Side-chain swaps in a minibinder against RsfS

Target, ribosomal silencing factor RsfS from Candidatus Cloacimonadota: MKENTTKEKLEIITQLAKDKKAENVIVLDVEGTSDLTDQFVICSGDGDIHTRTIGKYVIEEAKKMGIPIHHKEGLENGKWILIDFGVIVMHIFNKETRDYYKLEDLWEELVRNRNKTKEL

Starting binder, 89 residues: MKKRSRSFLMKILHAITLVLIYGRGKGLSEEEQEFIKENIQERLNSFSPEELEEFRKEFLKYLEKLPPEEQKKVLKAFNKNFGPFFKKQ

Backbone model:
């Protein structure tokens, strides 16, 4: 059975988002900060319908490509959709919610502070 | 506990992220903070006591990664608004 590397999965997932006109698609390395995943893919849509369109499409196409989905949330309202691909967790926000929560700023700070080890 | 599914742990991480965003409060209107608070309460209401304890443990790990002044702010907001979910005496 063919399995995709993390890099290959990132390329697939980000391209699927771009195919549906997701905006500001970024990848954030959270390895070592989050015990549950290694990479975040964060993107936005113009509104709740657009984010749901992106999310449903990415889920459908990732399954066809053999990328399993372990968990998903938020598809019903479209403000913040989370799709768990295992080593990658995808976050799809409507633009207002993304500007508002600034999820990447939070996680960049958490990642940056991971390397600050206190002496004991 | 011994059995922790990935779906369970991801739900906890999602809730922790919301609590961190809520407690930091940066750039949030009162209406927006109330919406996030309600989302957090809904999630915590759905957790078993075991899930709540795991959530607390994981929350504290992420809290420690914030600057000290933010840690105090987030923890204060957490205890004020969500402390009752963790009881108890």
């Amino acid at each position: 059975m063919k399995e995709n590397t993390t890099k290959e999965k990132l390329e697939i997932i980000t391209q699927l988002a771009k195919d549906k006109k997701a905006e500001n698609v970024i990848v954030l390395d959270v390895e070592g900060t989050s015990d549950l995943t290694d990479q975040f893919v964060i993107c936005s849509g113009d509104g709740d319908i657009h984010t749901r369109t992106i999310g449903k499409y990415v889920i459908e196409e990732a399954k066809k490509m053999g990328i399993p989905i372990h968990h998903k949330e938020g598809l019903e309202n479209g403000k913040w959709i989370l799709i768990d691909f295992g080593v990658i967790v995808m976050h799809i926000f409507n633009k207002e919610t993304r500007d508002y929560y600034k999820l990447e700023d939070l996680w960049e700070e958490l990642v940056r502070n991971r390397n600050k080890t206190k002496e004991l | 506990m011994k059995k922790r599914s990935r779906s369970f742990l991801m739900k906890i991480l999602h809730a922790i992220t919301l609590v961190l965003i809520y407690g930091r409060g940066k750039g949030l209107s009162e209406e927006e903070q109330e919406f996030i608070k309600e989302n957090i309460q809904e999630r915590l209401n759905s957790f078993s006591p075991e899930e709540l304890e795991e959530f607390r443990k994981e929350f504290l790990k992420y809290l420690e990664k914030l600057p000290p002044e933010e840690q105090k702010k987030v923890l204060k907001a957490f205890n004020k608004n969500f402390g009752p979910f963790f009881k108890k005496q």

The binder's first helix lies across target L36, strand residues H71, E73, W80 and D84, and helical residues Y101, L106 and W107. Its second helix meets target Y100, and its third reaches the T33 to D35 loop and L110. All structures and binding outcomes here are computed, not measured. Each variant is built on and compared with the reference, the best design so far.

1. L28->A shortens a loop leucine resting on target Y100. Predicted affinity is higher, making this the reference. Alanine has no steady target contact, so the leucine's packing seems dispensable, though the contacts don't clearly explain the gain.

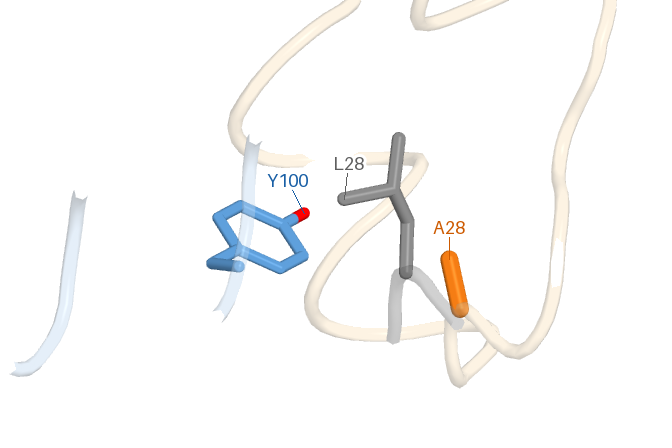
L28->A beside target Y100, with the old side chain gray, the new one orange and target residues blue. These views use one predicted model apiece and draw its polar contacts as dashes; a bond that most other predictions lack is treated as absent in the text.

2. R6->Y + H14->Y + R24->I changes three first-helix residues. R6 salt-bridges target D84 and hydrogen-bonds to the L36 and G86 backbone, H14 hydrogen-bonds to target E73, and R24 touches target L106. The variant ranks far worse, and no reliable bound arrangement emerges. Losing R6's polar network is a plausible cause, but the swaps aren't separated.

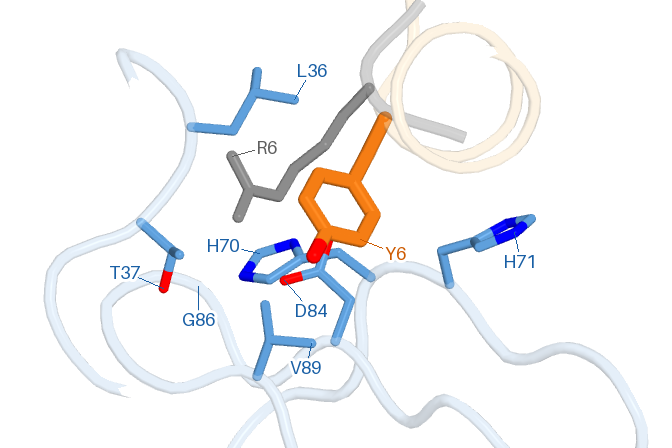
R6->Y laid onto the earlier design's pose, near target L36, D84 and G86.

3. T17->Q + K65->F replaces a first-helix threonine that grazes target L103, L106 and W107, and a third-helix lysine against target T33 and L110. Predicted binding is stronger, and both swaps carry forward. Q17 packs against target L103 and W107, hydrogen-bonding to the latter, while F65 adds target R114 to the lysine's contacts. Better filling of either spot could be responsible.

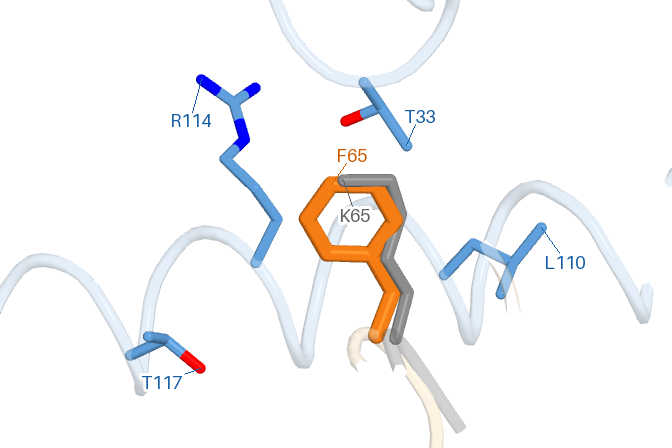
K65->F among target T33, L110 and R114.

4. E31->R + E32->K reverses two second-helix charges. E31 has no lasting target contact, and E32 lies against target Y100. The pair is predicted to impair binding. R31 only brushes Y100, while K32 keeps that packing and adds a salt bridge to target D99. An exposed ion pair may be worth little, but the loss remains unexplained.

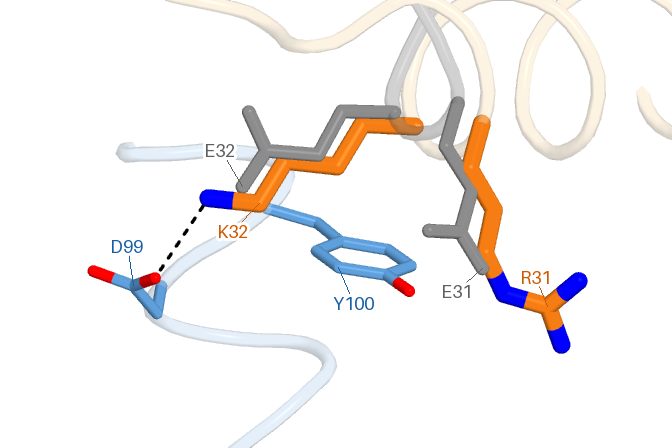
E31->R + E32->K near target D99 and Y100.

5. S7->W replaces a first-helix serine that hydrogen-bonds to target H71 and the H70 backbone. Predicted affinity is lower. Tryptophan still touches H71 but makes neither bond, suggesting that a small polar group suits this spot better than a bulky ring.

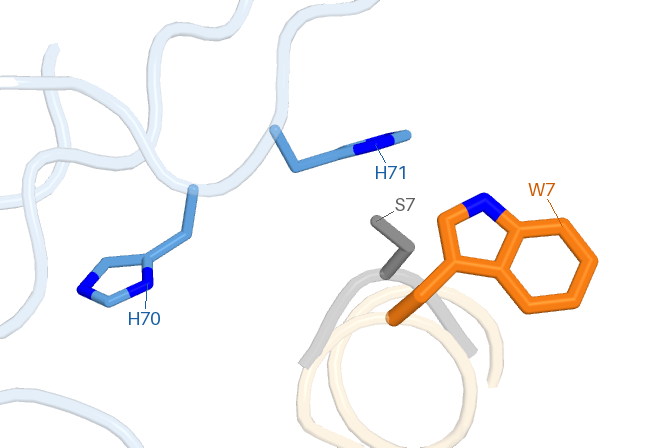
S7->W beside target H70 and H71.

6. L18->F + K61->R alters a first-helix leucine against target W80 and Y101, and a third-helix lysine paired with target D35. Predicted binding is much weaker. Both new residues keep the same partners, but binder I21 loses target L106 and binder F35 loses target Y100. The larger ring may displace its neighbors, although R61 can't be cleared.

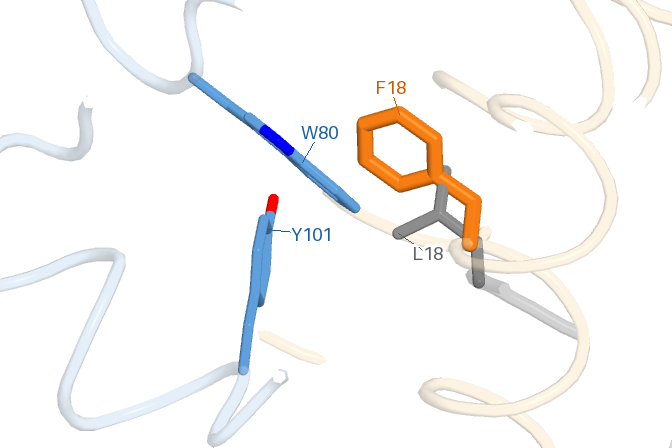
L18->F against target W80 and Y101.

7. L9->Y + E58->R changes a first-helix leucine on target L36 and a third-helix glutamate close to target D35. This ranks better and becomes the reference. Y9 keeps the L36 contact, and R58 forms a salt bridge with D35. Turning repulsion into attraction is the likelier explanation, though tyrosine may contribute.

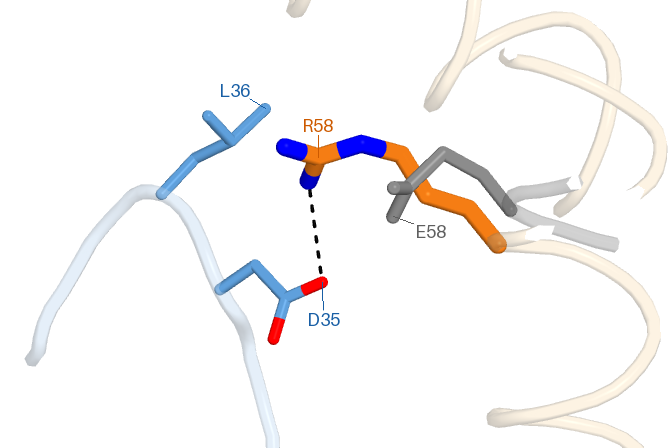
E58->R near target D35 and L36.

8. Q17->S + L66->A trims the glutamine on target L103 and W107, and a loop leucine on target L110. Predicted affinity is far lower. S17 still hydrogen-bonds to W107 but loses the packing, and A66 merely skims target N113. The hydrogen bond alone apparently cannot make up for the lost nonpolar contact.

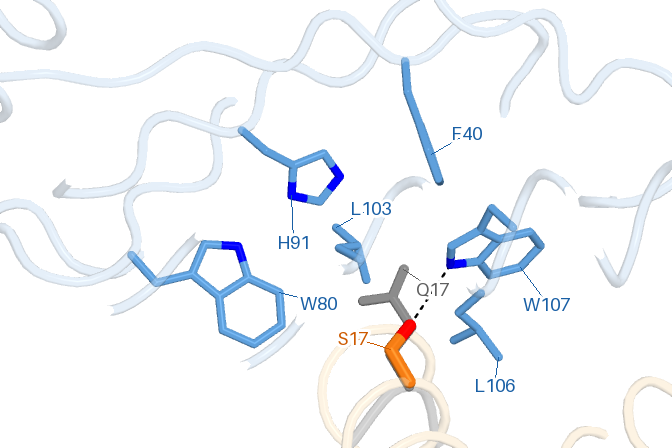
Q17->S among target L103, L106 and W107.

9. Q17->L + R58->E + F65->K removes the glutamine bonded to target W107, the arginine paired with target D35, and the ring on target T33, L110 and R114. The combination is predicted to impair binding severely, leaving no trustworthy pose. E58 and K65 were tolerated in the starting design, which casts suspicion on L17, but the losses may simply add up.

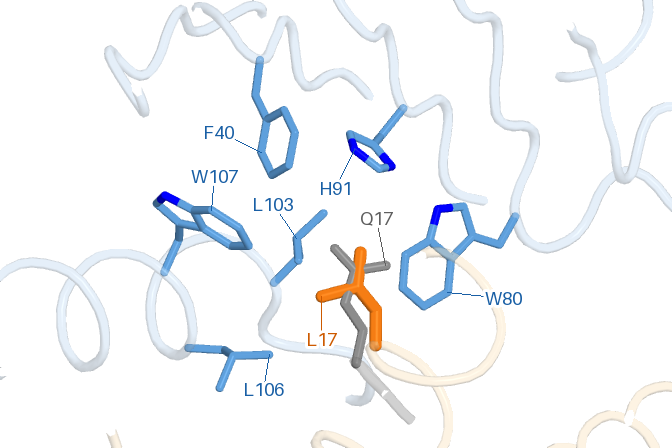
Q17->L with target L103, L106 and W107.

10. M10->Y + P67->T replaces a first-helix methionine nestled among target L36, H71, L82, D84 and V89, and a loop proline on target E109. The variant ranks worse. Y10 has the same neighbors, T67 only grazes target N113, and binder R6 loses its packing on target G86. A rigid ring may fit less well than methionine, or the loop may miss proline's stiffness.

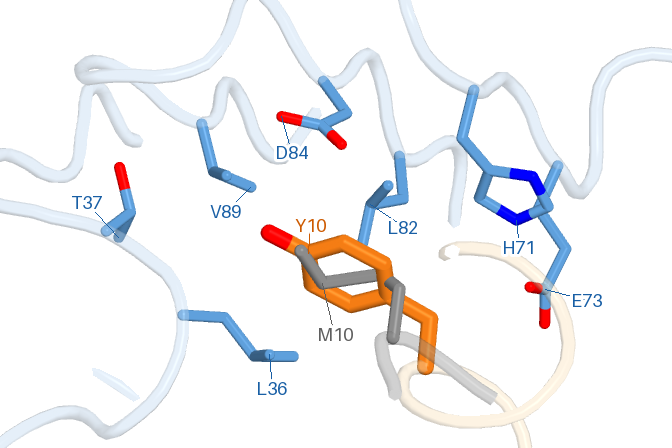
M10->Y among target L36, H71, L82, D84 and V89.

11. L20->F + E70->Y changes a first-helix leucine on target L106 and a fourth-helix glutamate with no stable target contact. Predicted binding is about the same, so the reference stays. Both rings touch L106 while binder R24 loses it, perhaps just trading one contact for another.

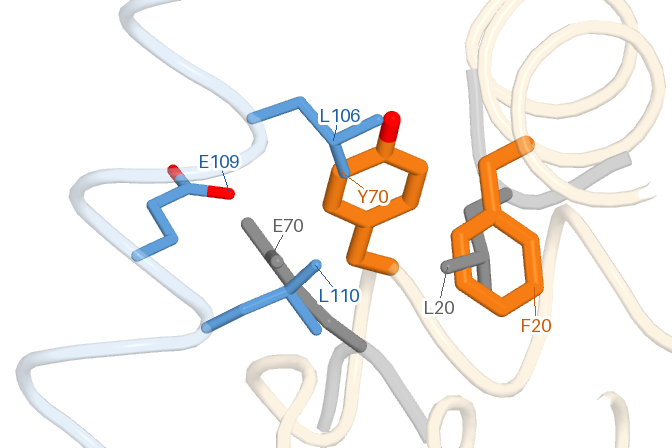
L20->F + E70->Y near target L106, E109 and L110.

12. L20->V + Y62->E shrinks that same leucine and replaces a third-helix tyrosine that packs against target S34 and W107 and hydrogen-bonds to the D35 backbone. These swaps are predicted to diminish binding sharply. V20 still reaches target L106, but E62 loses the tyrosine's contacts and sits near D35. Repulsion and lost packing probably both matter.

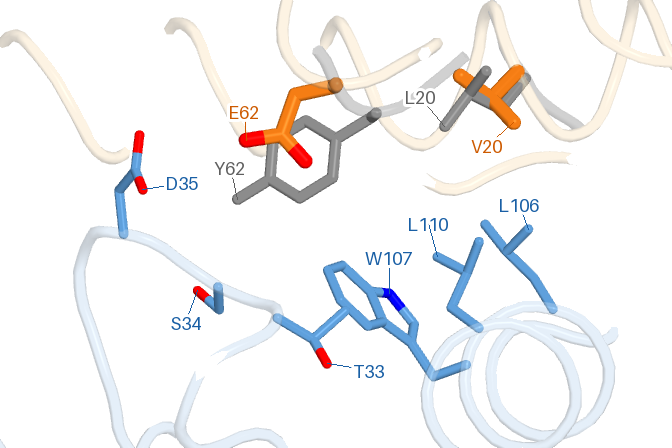
L20->V + Y62->E near target S34, D35, L106 and W107.

13. L20->V + E32->Y again shortens the leucine on target L106, now also replacing the glutamate on target Y100. Predicted affinity is lower. Both contacts persist, and Y32 adds a hydrogen bond to target T97, so the contacts give no clear cause. The milder drop hints that E62 did additional harm in variant 12.

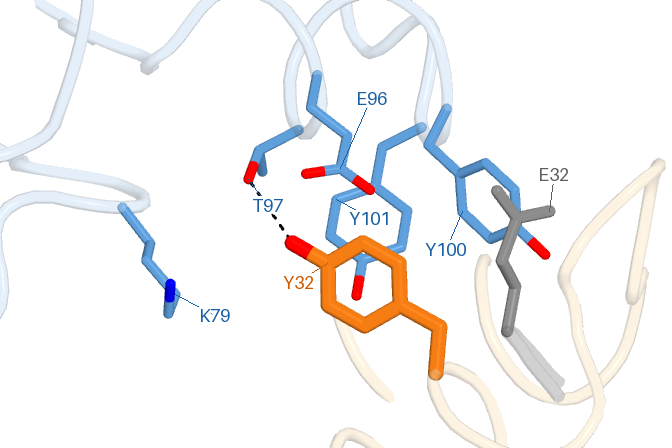
E32->Y near target T97 and Y100.

14. Q17->E + I36->L alters the glutamine on target L103 and W107, and a second-helix isoleucine on target Y101. The ranking is essentially unchanged, and neither swap is kept. E17 preserves both the packing and the hydrogen bond, while binder L36 touches target Y100 and Y101. Shape and hydrogen bonding may matter more than charge at position 17.

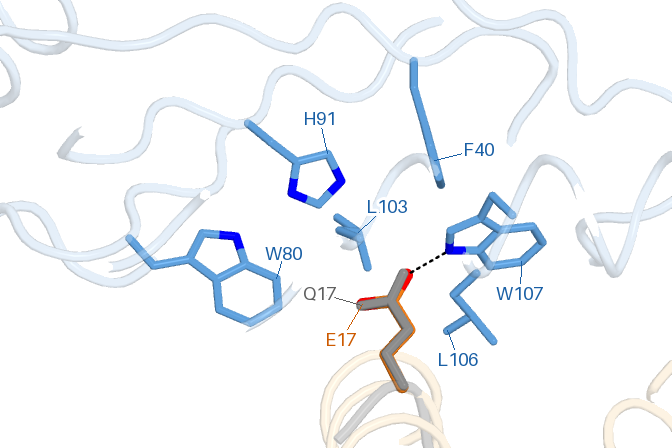
Q17->E among target L103, L106 and W107.

15. Y62->T + L66->A shrinks the tyrosine on target S34, D35 and W107, and the leucine on target L110. Predicted affinity holds level, leaving the reference in place. T62 retains W107, and A66 makes a backbone hydrogen bond with target N113. Since A66 is tolerated here, S17 looks like the main problem in variant 8.

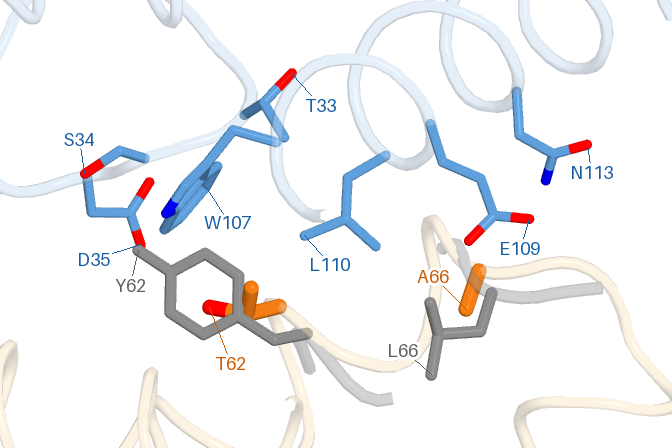
Y62->T + L66->A near target W107, L110 and N113.

16. I21->R replaces a first-helix isoleucine touching target Y101 and L106. Predicted binding is weaker. Arginine keeps Y101 and hydrogen-bonds to the target backbone at Y100 and Y101, but loses L106. The new bonds probably don't repay the cost of putting a charge in a nonpolar patch.

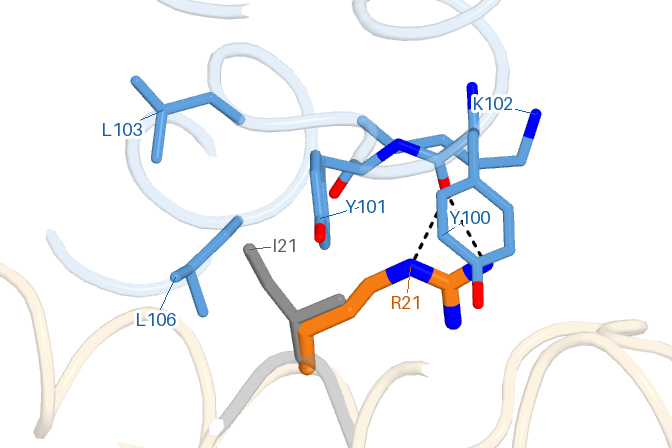
I21->R near target Y100, Y101 and L106.

17. H14->R replaces the histidine that hydrogen-bonds to target E73 and lies against W80. It ranks about the same and isn't adopted. Arginine salt-bridges E73, bonds to the W80 backbone and touches target L82, but binder S7 loses its bond to target H71, possibly offsetting those gains.

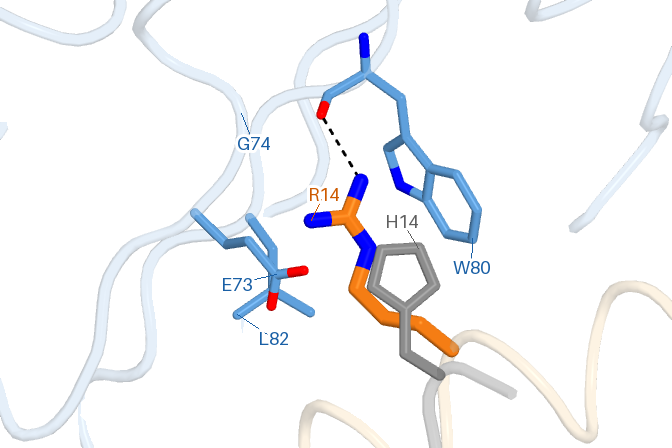
H14->R among target E73, W80 and L82.

18. A28->M + I36->L + Y62->Q changes the loop alanine, which has no steady partner, the isoleucine on target Y101, and the tyrosine on target S34, D35 and W107. Together they are predicted to boost binding, and all are kept. M28 reaches target Y100, while binder L36 only brushes Y100 and Y101. Q62 hydrogen-bonds to the target T33 backbone and packs against W107 and L110. Flexible side chains at 28 and 62 may fit better, but no swap is isolated.

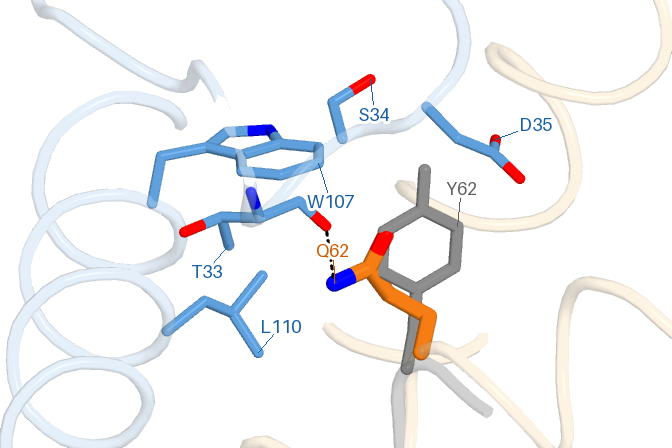
Y62->Q among target T33, W107 and L110.

Variant 18 is the best design overall and ranks far better than the start, with a confidently predicted interface. Its net changes are L9->Y + T17->Q + L28->M + I36->L + E58->R + Y62->Q + K65->F.

Final binder: MKKRSRSFYMKILHAIQLVLIYGRGKGMSEEEQEFLKENIQERLNSFSPEELEEFRKRFLKQLEFLPPEEQKKVLKAFNKNFGPFFKKQ

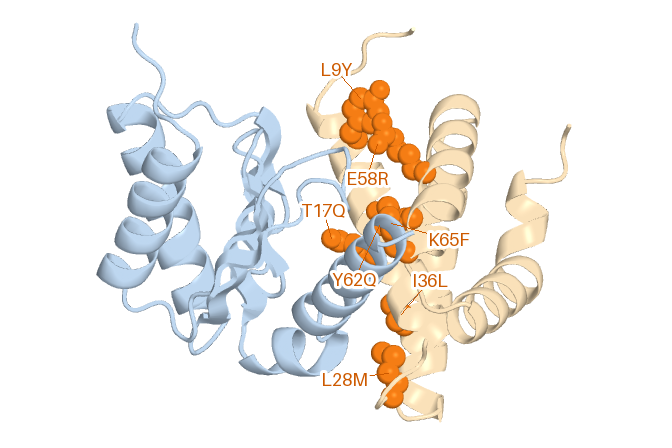
The final complex, with the target pale blue, the binder pale orange and side chains that differ from the start as orange spheres.

The predictions favor a first helix with polar anchors around a nonpolar middle. That means binder R6 at target D84, a small hydrogen-bonding residue at 7 for target H71, and histidine or arginine at 14 for target E73. Binder M10, L18, L20 and I21 cover the target's nonpolar surface from L36 through W80 to Y101 and L106. Position 17 does best with glutamine or glutamate, which both pack against and bond to target W107.

On the third helix, the favored designs have a positive residue at 58 facing target D35, glutamine at 62 and phenylalanine at 65 over target L110. The clearest things to avoid are tryptophan at 7 and arginine at 21. Evidence from combined swaps also argues against acids near target D35, aromatic rings at 10 or 18, serine or leucine at 17, valine at 20, and lysine or tyrosine at 32.